Tuning a nanobody against a Uma2 family endonuclease

The target was a Uma2 family endonuclease from an unclassified Okeania, possibly a single domain of it: MNSQSIKLVIEVVSSNWSDDYALKLDAYEIMGIKEYWIVDYLGLGGRKFIGYPKQPTFTVNILENGEYKSTQFKDKQLIQSSIFPELKLTVEQIFLAE

The starting design was a 125-residue nanobody: DVQLVESGGGLVQPGGSLRLSCAASGRSISRDIVGWFRQAPGKEREFVVAIFLGIPLNDAVSLEGRFTISRDNAKNTVYLQINSLRPEDTAVYYCASSASSIHIFDRGGTDYDYWGQGTLVTVSS

Predicted starting complex, target first:
């Protein structure tokens, strides 16, 4: 199948972080969006969403059987994505390269 | 507002290369998703490749090595390097950017807020 038909949504977290981790996650899941990335480069998300201590966090949500399976990446962890299986970048490399 | 201006198009021979530029003014696009689209005569506009925070956003077909996207934040500019040009690459190439609130990797580019005027690439036989 042509991978160009695959849908990806990326949200960069701002002061309204709760929508990104809750309402938008639910909405995109219902819409069947294959992957949803939450890019929290300042660590603004609430503790229950990005953990403690708060730090820059890259969240990849992958749709499996109608449900998102969420994985968070931090520090030197390599980001993993089903759409980009050859991606070899750590969270630090992405956030510090900018 | 941001204004995007593409350049670098032209007439090239099959097998040749071009580097397209997308220069932005008005504000920084360093945190935007910036994408390249193309539209051949009589066809719908189609997605080529995008970049976000140094991550190339392309499918497996684009990874066959002909299209490489890069960014120079100091010049507020995004580049598309096109190698091994083929007649089917003939199209008007557009760059587009999306503000950071919602970004979609889709073929129609419906979530991109700002678009350039395009630069024509013609690959002759």
């Amino acid at each position: 199948m042509n991978s160009q038909s695959i849908k990806l949504v990326i949200e960069v977290v701002s002061s309204n972080w709760s929508d990104d981790y809750a309402l938008k996650l639910d909405a995109y899941e219902i819409m069947g969006i294959k992957e949803y990335w939450i890019v929290d480069y300042l660590g603004l998300g609430g503790r229950k969403f990005i953990g403690y201590p708060k730090q820059p966090t890259f969240t990849v949500n992958i749709l499996e059987n109608g449900e998102y399976k969420s994985t968070q990446f931090k520090d030197k962890q390599l980001i993993q994505s089903s759409i980009f299986p050859e991606l070899k970048l750590t969270v630090e490399q992405i956030f510090l390269a900018e | 507002d941001v204004q995007l201006v593409e350049s670098g198009g032209g007439l090239v021979q099959p097998g040749g290369s071009l580097r397209l530029s997308c220069a932005a003014s008005g504000r920084s696009i360093s945190r935007d998703i910036v994408g390249w689209f193309r539209q051949a005569p009589g066809k719908e506009r189609e997605f080529v490749v995008a970049i976000f925070l140094g991550i190339p956003l392309n499918d497996a077909v684009s990874l066959e090595g002909r299209f490489t996207i890069s960014r120079d934040n100091a010049k507020n500019t995004v580049y598309l390097q096109i190698n091994s040009l083929r007649p089917e690459d003939t199209a008007v190439y557009y760059c587009a950017s999306s503000a950071s609130s919602i970004h979609i990797f889709d073929r129609g580019g419906t979530d991109y807020d700002y678009w350039g005027q395009g630069t024509l690439v013609t690959v002759s036989s």

Numbering runs sequentially along each chain, not by an antibody scheme. All structures and binding outcomes were computed, not measured.

The binder's CDR2 lay on a largely hydrophobic surface. Phe52 packed on target Ile10, Val12 and Val39; Leu53 on Ile94 and Phe95; Ile55 on Trp37, Phe58 and Ile94; and Leu57 on Trp37 and Phe84. CDR3 followed a target strand, with backbone hydrogen bonds from His103 to target Ile10 and from Phe105 to target Leu8. In CDR1, Arg31 hydrogen-bonded to target Tyr41. Each candidate was built on and compared with the reference, the best design so far.

1. Changing leucine 57 to tyrosine and serine 101 to glycine weakened predicted binding. In CDR2, Tyr57 kept leucine's contact with target Phe84 but lost Trp37, and binder Ile55 left target Phe58. Position 101 in CDR3 only grazed the target either way. The larger, polar-tipped ring may have fitted poorly, though the paired changes cannot be separated.

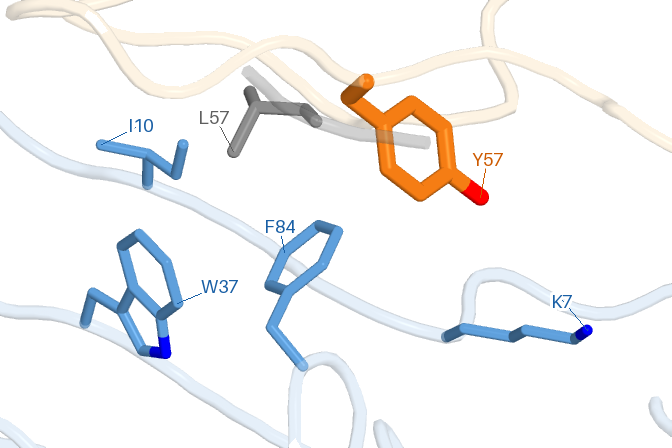
Leucine 57 to tyrosine near target Trp37 and Phe84, with the old side chain gray, the new one orange and target residues blue. Dashes in these pictures mark polar contacts in a single prediction; some don't hold up in repeat predictions, and the text doesn't count them.

2. Glycine 54 to glutamine with serine 101 to alanine made for an essentially unchanged binder in the model. Glycine had only brushed target Leu89, whereas Gln54 rested on Ala97. Ala101 settled against target Glu11. These new contacts brought no net benefit.

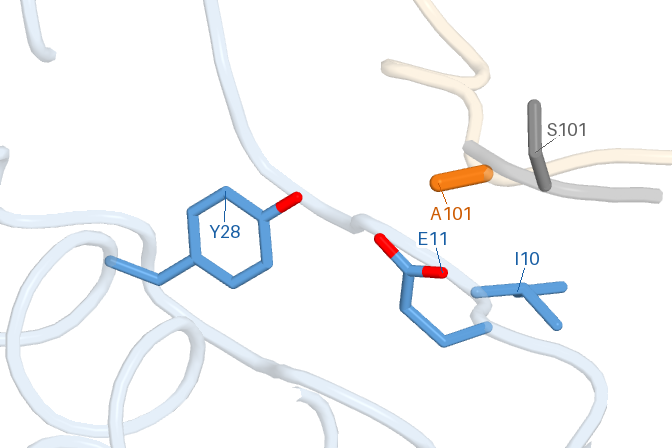
Serine 101 to alanine, with target Ile10, Glu11 and Tyr28.

3. The glycine 54 to isoleucine variant was set against the reference, and its predicted binding was superior. Where glycine offered no side chain, Ile54 packed on target Leu89 and on the helical residues Gln93, Ile94 and Ala97. It probably covered nonpolar surface that had been left unused. This candidate became the reference.

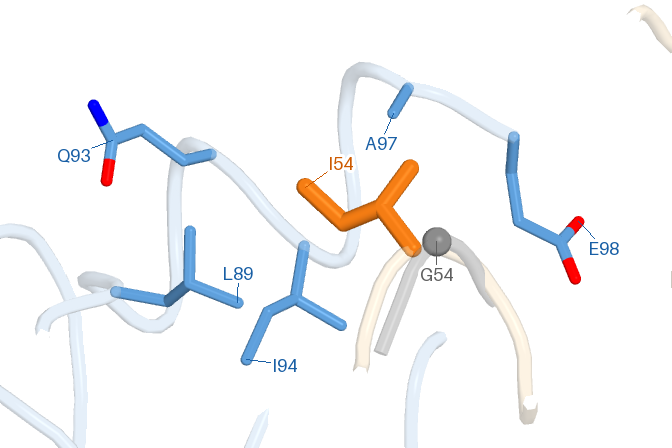
Glycine 54 to isoleucine, with target Leu89, Gln93, Ile94 and Ala97.

4. The binder was modified by changing serine 30 to histidine, and its predicted affinity held steady. In CDR1, His30 leaned on target Glu98, which serine had hardly reached, and binder Asn73 gained a hydrogen bond to the target Ala97 backbone. Such polar contacts may do little more than replace contacts with water.

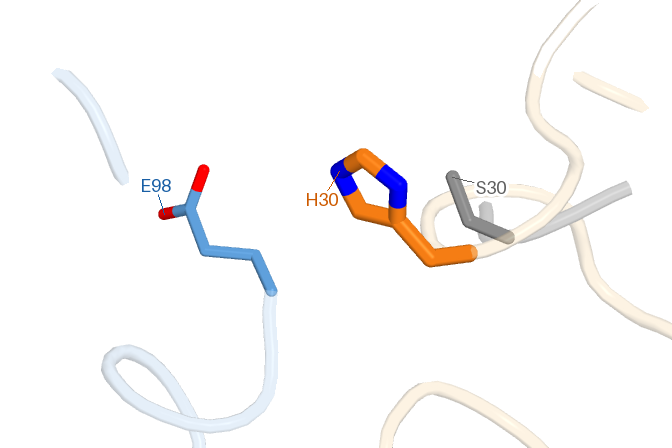
Serine 30 to histidine beside target Glu98.

5. Adding isoleucine 102 to threonine and threonine 110 to serine, both in CDR3, was predicted to tighten binding. In the reference, Ile102 only skimmed target Val9 and Ile10; Thr102 packed on Glu11 and hydrogen-bonded to it. Position 110 had no lasting contact before or after. A hydroxyl suiting the carboxylate is the likelier explanation, but neither change was tested alone. Both entered the reference.

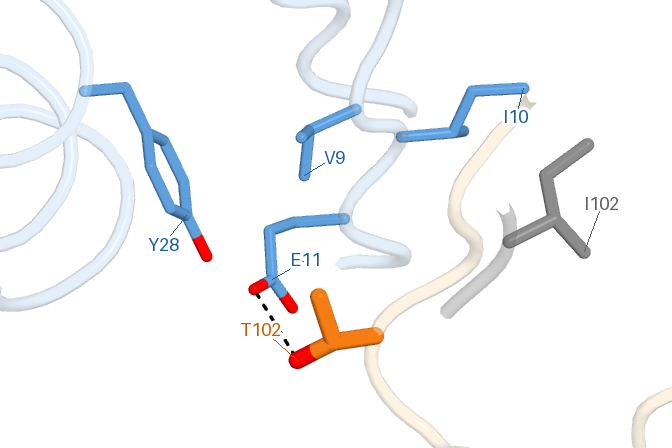
Isoleucine 102 to threonine, with the old binder laid onto the new pose, near target Val9, Ile10 and Glu11.

6. Changing arginine 107 to proline weakened modelled binding. This CDR3 position lost its faint contact with target Gln4, and binder Ile55 came off target Leu89. The contacts explain little, though proline may have constrained the loop unfavorably.

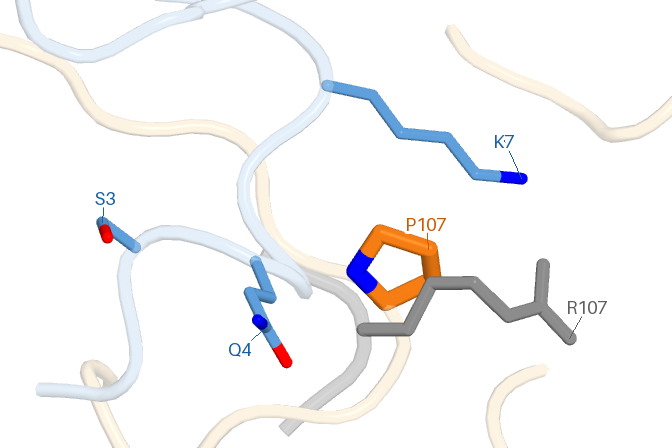
Arginine 107 to proline, with target Ser3, Gln4 and Lys7.

7. Leucine 57 to histidine made for a far worse predicted binder. Like tyrosine, histidine retained target Phe84 but lost Trp37. Binder Ile55 and Pro56 also parted from target Leu89 and Leu87, respectively. This lone change suggested that the aromatic pair favors an aliphatic partner over a polar ring.

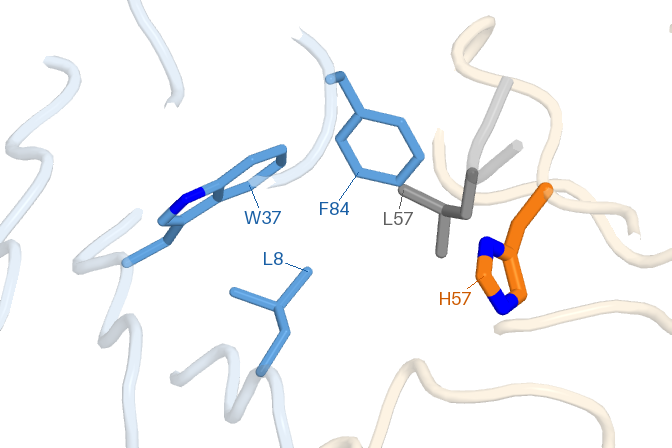
Leucine 57 to histidine, with target Leu8, Trp37 and Phe84.

8. The variant carrying phenylalanine 52 to asparagine and leucine 57 to glutamine was computed to bind far less well than the reference. It could not be placed reliably, so its contacts are unknown. Polar amides had replaced the CDR2 side chains covering target Ile10, Val12, Val39, Trp37 and Phe84, plausibly removing much of the hydrophobic anchoring.

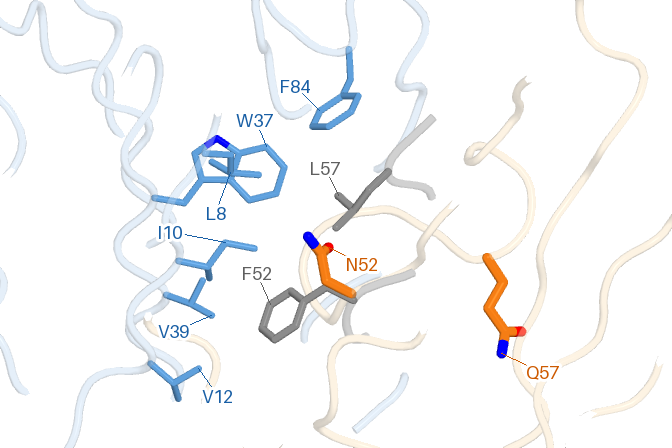
Phenylalanine 52 to asparagine and leucine 57 to glutamine, laid onto the earlier design's pose, with target Ile10, Val12, Trp37, Val39 and Phe84.

9. With arginine 31 changed to lysine and isoleucine 55 to alanine, predicted affinity fell sharply. Arg31, by now only grazing target Glu98, gave way to a lysine resting on Tyr41. Ile55 had nestled among target Trp37, Phe58, Leu87, Leu89 and Ile94, but alanine lost the aromatics and scarcely reached the rest. Binder Pro56 also left target Leu87. An underfilled pocket was the probable cause.

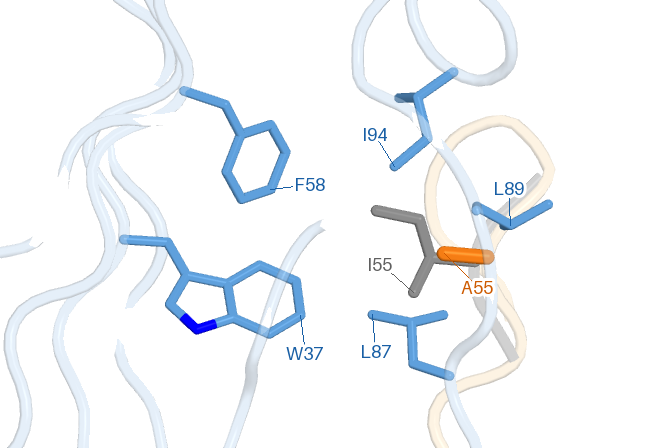
Isoleucine 55 to alanine, with target Trp37, Phe58, Leu87, Leu89 and Ile94.

10. Introducing isoleucine 54 to tyrosine was expected to make binding weaker. Tyr54 packed on target Ala97 and hydrogen-bonded to its backbone, but gave up Leu89, Gln93 and Ile94. Binder Ile55, Pro56 and Phe105 each shed some packing, while Leu53 reached target Phe95. The hydrogen bond apparently did not make up for isoleucine's close fit.

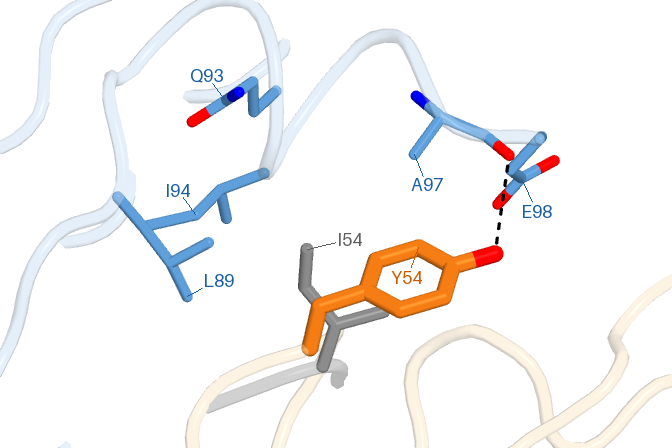
Isoleucine 54 to tyrosine, with target Leu89, Gln93, Ile94 and Ala97.

11. Changing isoleucine 55 to leucine and phenylalanine 105 to leucine reduced predicted binding. Leu55 touched the same pocket residues as isoleucine. Leu105 preserved the backbone bond and packing with target Leu8 but lost Phe84. Binder Pro56 left target Leu87, and Ile104 picked up target Met1. Either the missing ring or the altered branching could have been responsible.

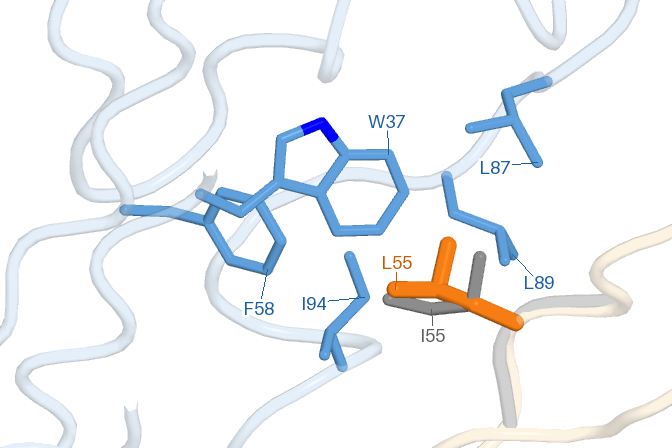
Isoleucine 55 to leucine, with target Trp37, Phe58, Leu87, Leu89 and Ile94.

12. Aspartate 32 to asparagine with serine 101 to asparagine made for a comparable binder in the model. Position 32 in CDR1 stayed clear of the target, and position 101 still just brushed Ile10, Glu11 and Val12. Binder Arg31 moved against target Glu98. Both changed sites seemed too peripheral to matter much.

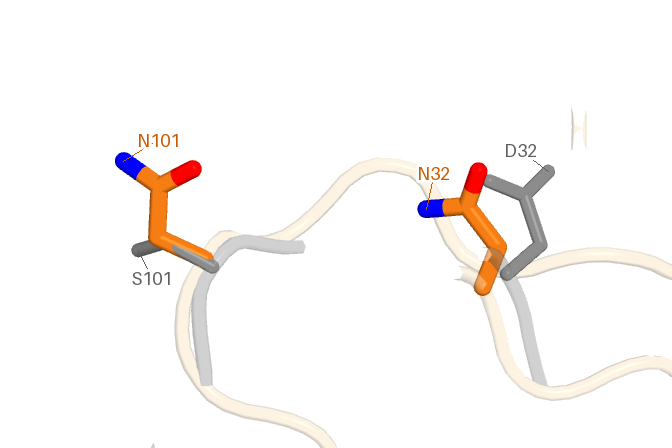
Serine 101 to asparagine and aspartate 32 to asparagine, with no target residue close enough to draw.

13. The variant combining leucine 53 to arginine and proline 56 to asparagine had far inferior predicted binding. Arg53 kept leucine's packing on target Ile94 and added a salt bridge to Glu98, while Asn56 lost proline's contact with Leu87. Placing charge beside nonpolar surface, or losing proline's rigidity, may have outweighed the ion pair.

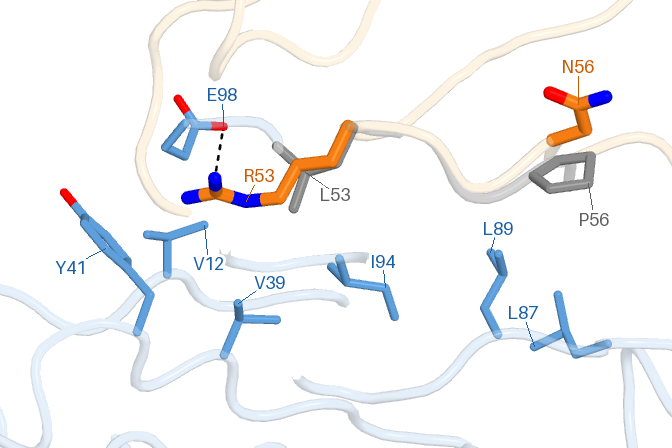
Leucine 53 to arginine and proline 56 to asparagine, with target Leu87, Ile94 and Glu98.

14. The binder was modified through isoleucine 55 to phenylalanine and arginine 107 to methionine, and its computed affinity dropped steeply. Phe55 kept isoleucine's partners and reached target Ile79, but binder Pro56 came off target Leu87. Met107 lost arginine's light touch on target Gln4. The ring may have crowded the pocket, although the change at 107 could also have contributed.

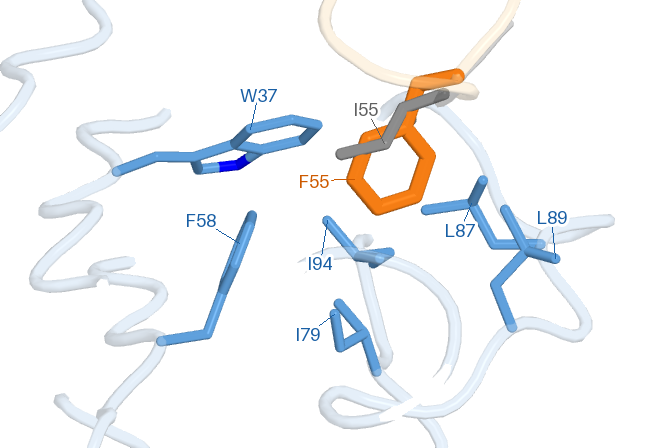
Isoleucine 55 to phenylalanine, with target Trp37, Phe58, Ile79, Leu87, Leu89 and Ile94.

15. Adding arginine 31 to leucine was predicted to make no real difference. Leu31 traded a glancing contact with target Glu98 for packing on Tyr41, and binder Leu53 gained target Phe95. Binder Ile55, Pro56 and Phe105 lost target Leu89, Leu87 and Phe84, respectively, so those losses alone need not explain the earlier declines. The tolerance at 31 also pointed to Ala55 as the trouble in candidate 9.

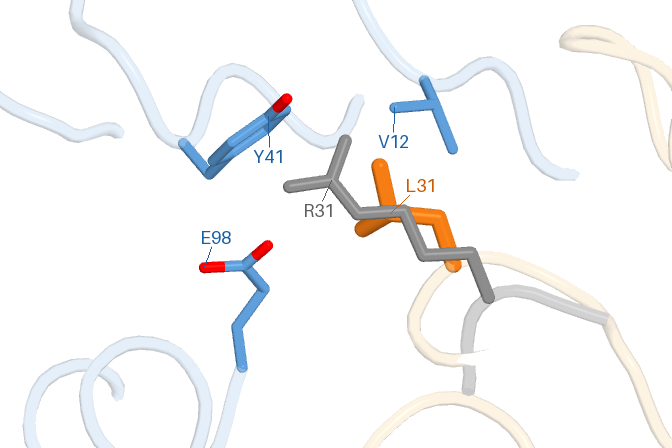
Arginine 31 to leucine, with target Val12, Tyr41 and Glu98.

16. Changing serine 30 to arginine left predicted binding about the same. Arg30 turned serine's marginal contact with target Glu98 into a salt bridge. As with histidine here, engaging this glutamate earned little, perhaps because water competes well for it.

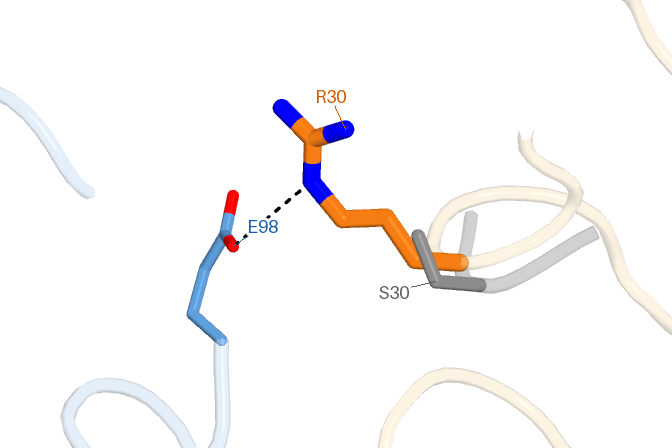
Serine 30 to arginine beside target Glu98.

17. Isoleucine 55 to tryptophan made for a much worse predicted binder. Trp55 kept isoleucine's partners and added target Ile79, Ser81 and Phe84, while binder Pro56 lost target Leu87. Touching more residues did not mean fitting better: the indole was probably too bulky for the pocket.

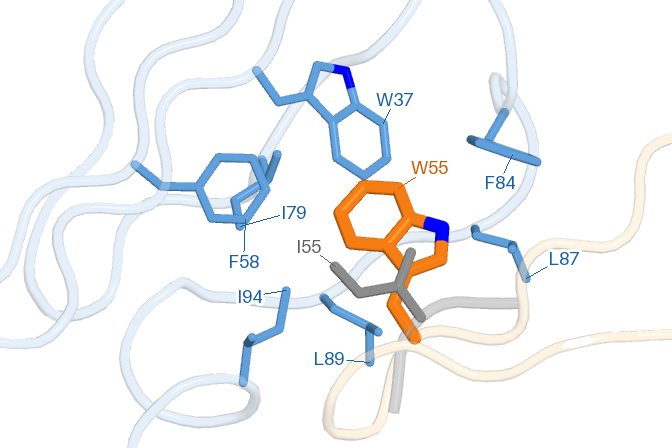
Isoleucine 55 to tryptophan, with target Trp37, Phe58, Ile79, Phe84, Leu87, Leu89 and Ile94.

The best design was candidate 5, carrying glycine 54 to isoleucine, isoleucine 102 to threonine and threonine 110 to serine. It was predicted to bind far better than the start, with moderate confidence in the modelled interface.

Its sequence was: DVQLVESGGGLVQPGGSLRLSCAASGRSISRDIVGWFRQAPGKEREFVVAIFLIIPLNDAVSLEGRFTISRDNAKNTVYLQINSLRPEDTAVYYCASSASSTHIFDRGGSDYDYWGQGTLVTVSS

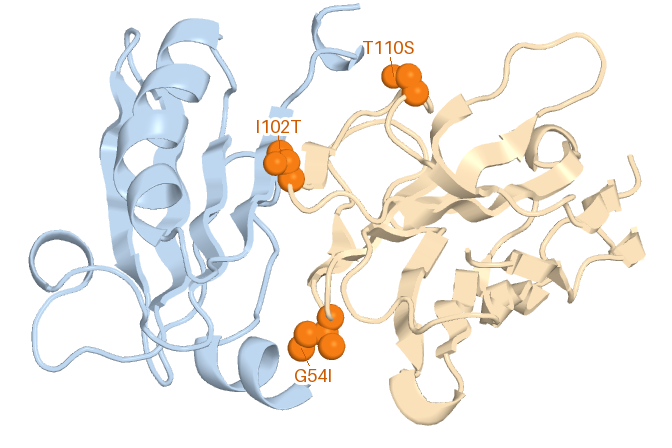
The final complex, with the target pale blue, the binder pale orange and side chains that differ from the start as orange spheres.

The predictions favored a closely fitted, hydrophobic CDR2. Isoleucine suited position 54, against target Leu89 and the adjacent helix, and position 55, in the pocket lined by Trp37 and Phe58. Leucine suited position 57, against target Trp37 and Phe84. Phe52, Leu53 and Pro56 appeared worth keeping, though they were changed only in pairs. In CDR3, the favored design retained the backbone bonds of His103 and Phe105 to the target strand, the ring at 105, and a small hydroxyl-bearing residue at 102 facing target Glu11.

The predictions disfavored shrinking or enlarging residue 55, tyrosine at 54, polar side chains at 57 and proline at 107. Positions 30, 31, 32 and 101 tolerated changes but offered no gain, and neither design with a new salt bridge to target Glu98 improved predicted binding.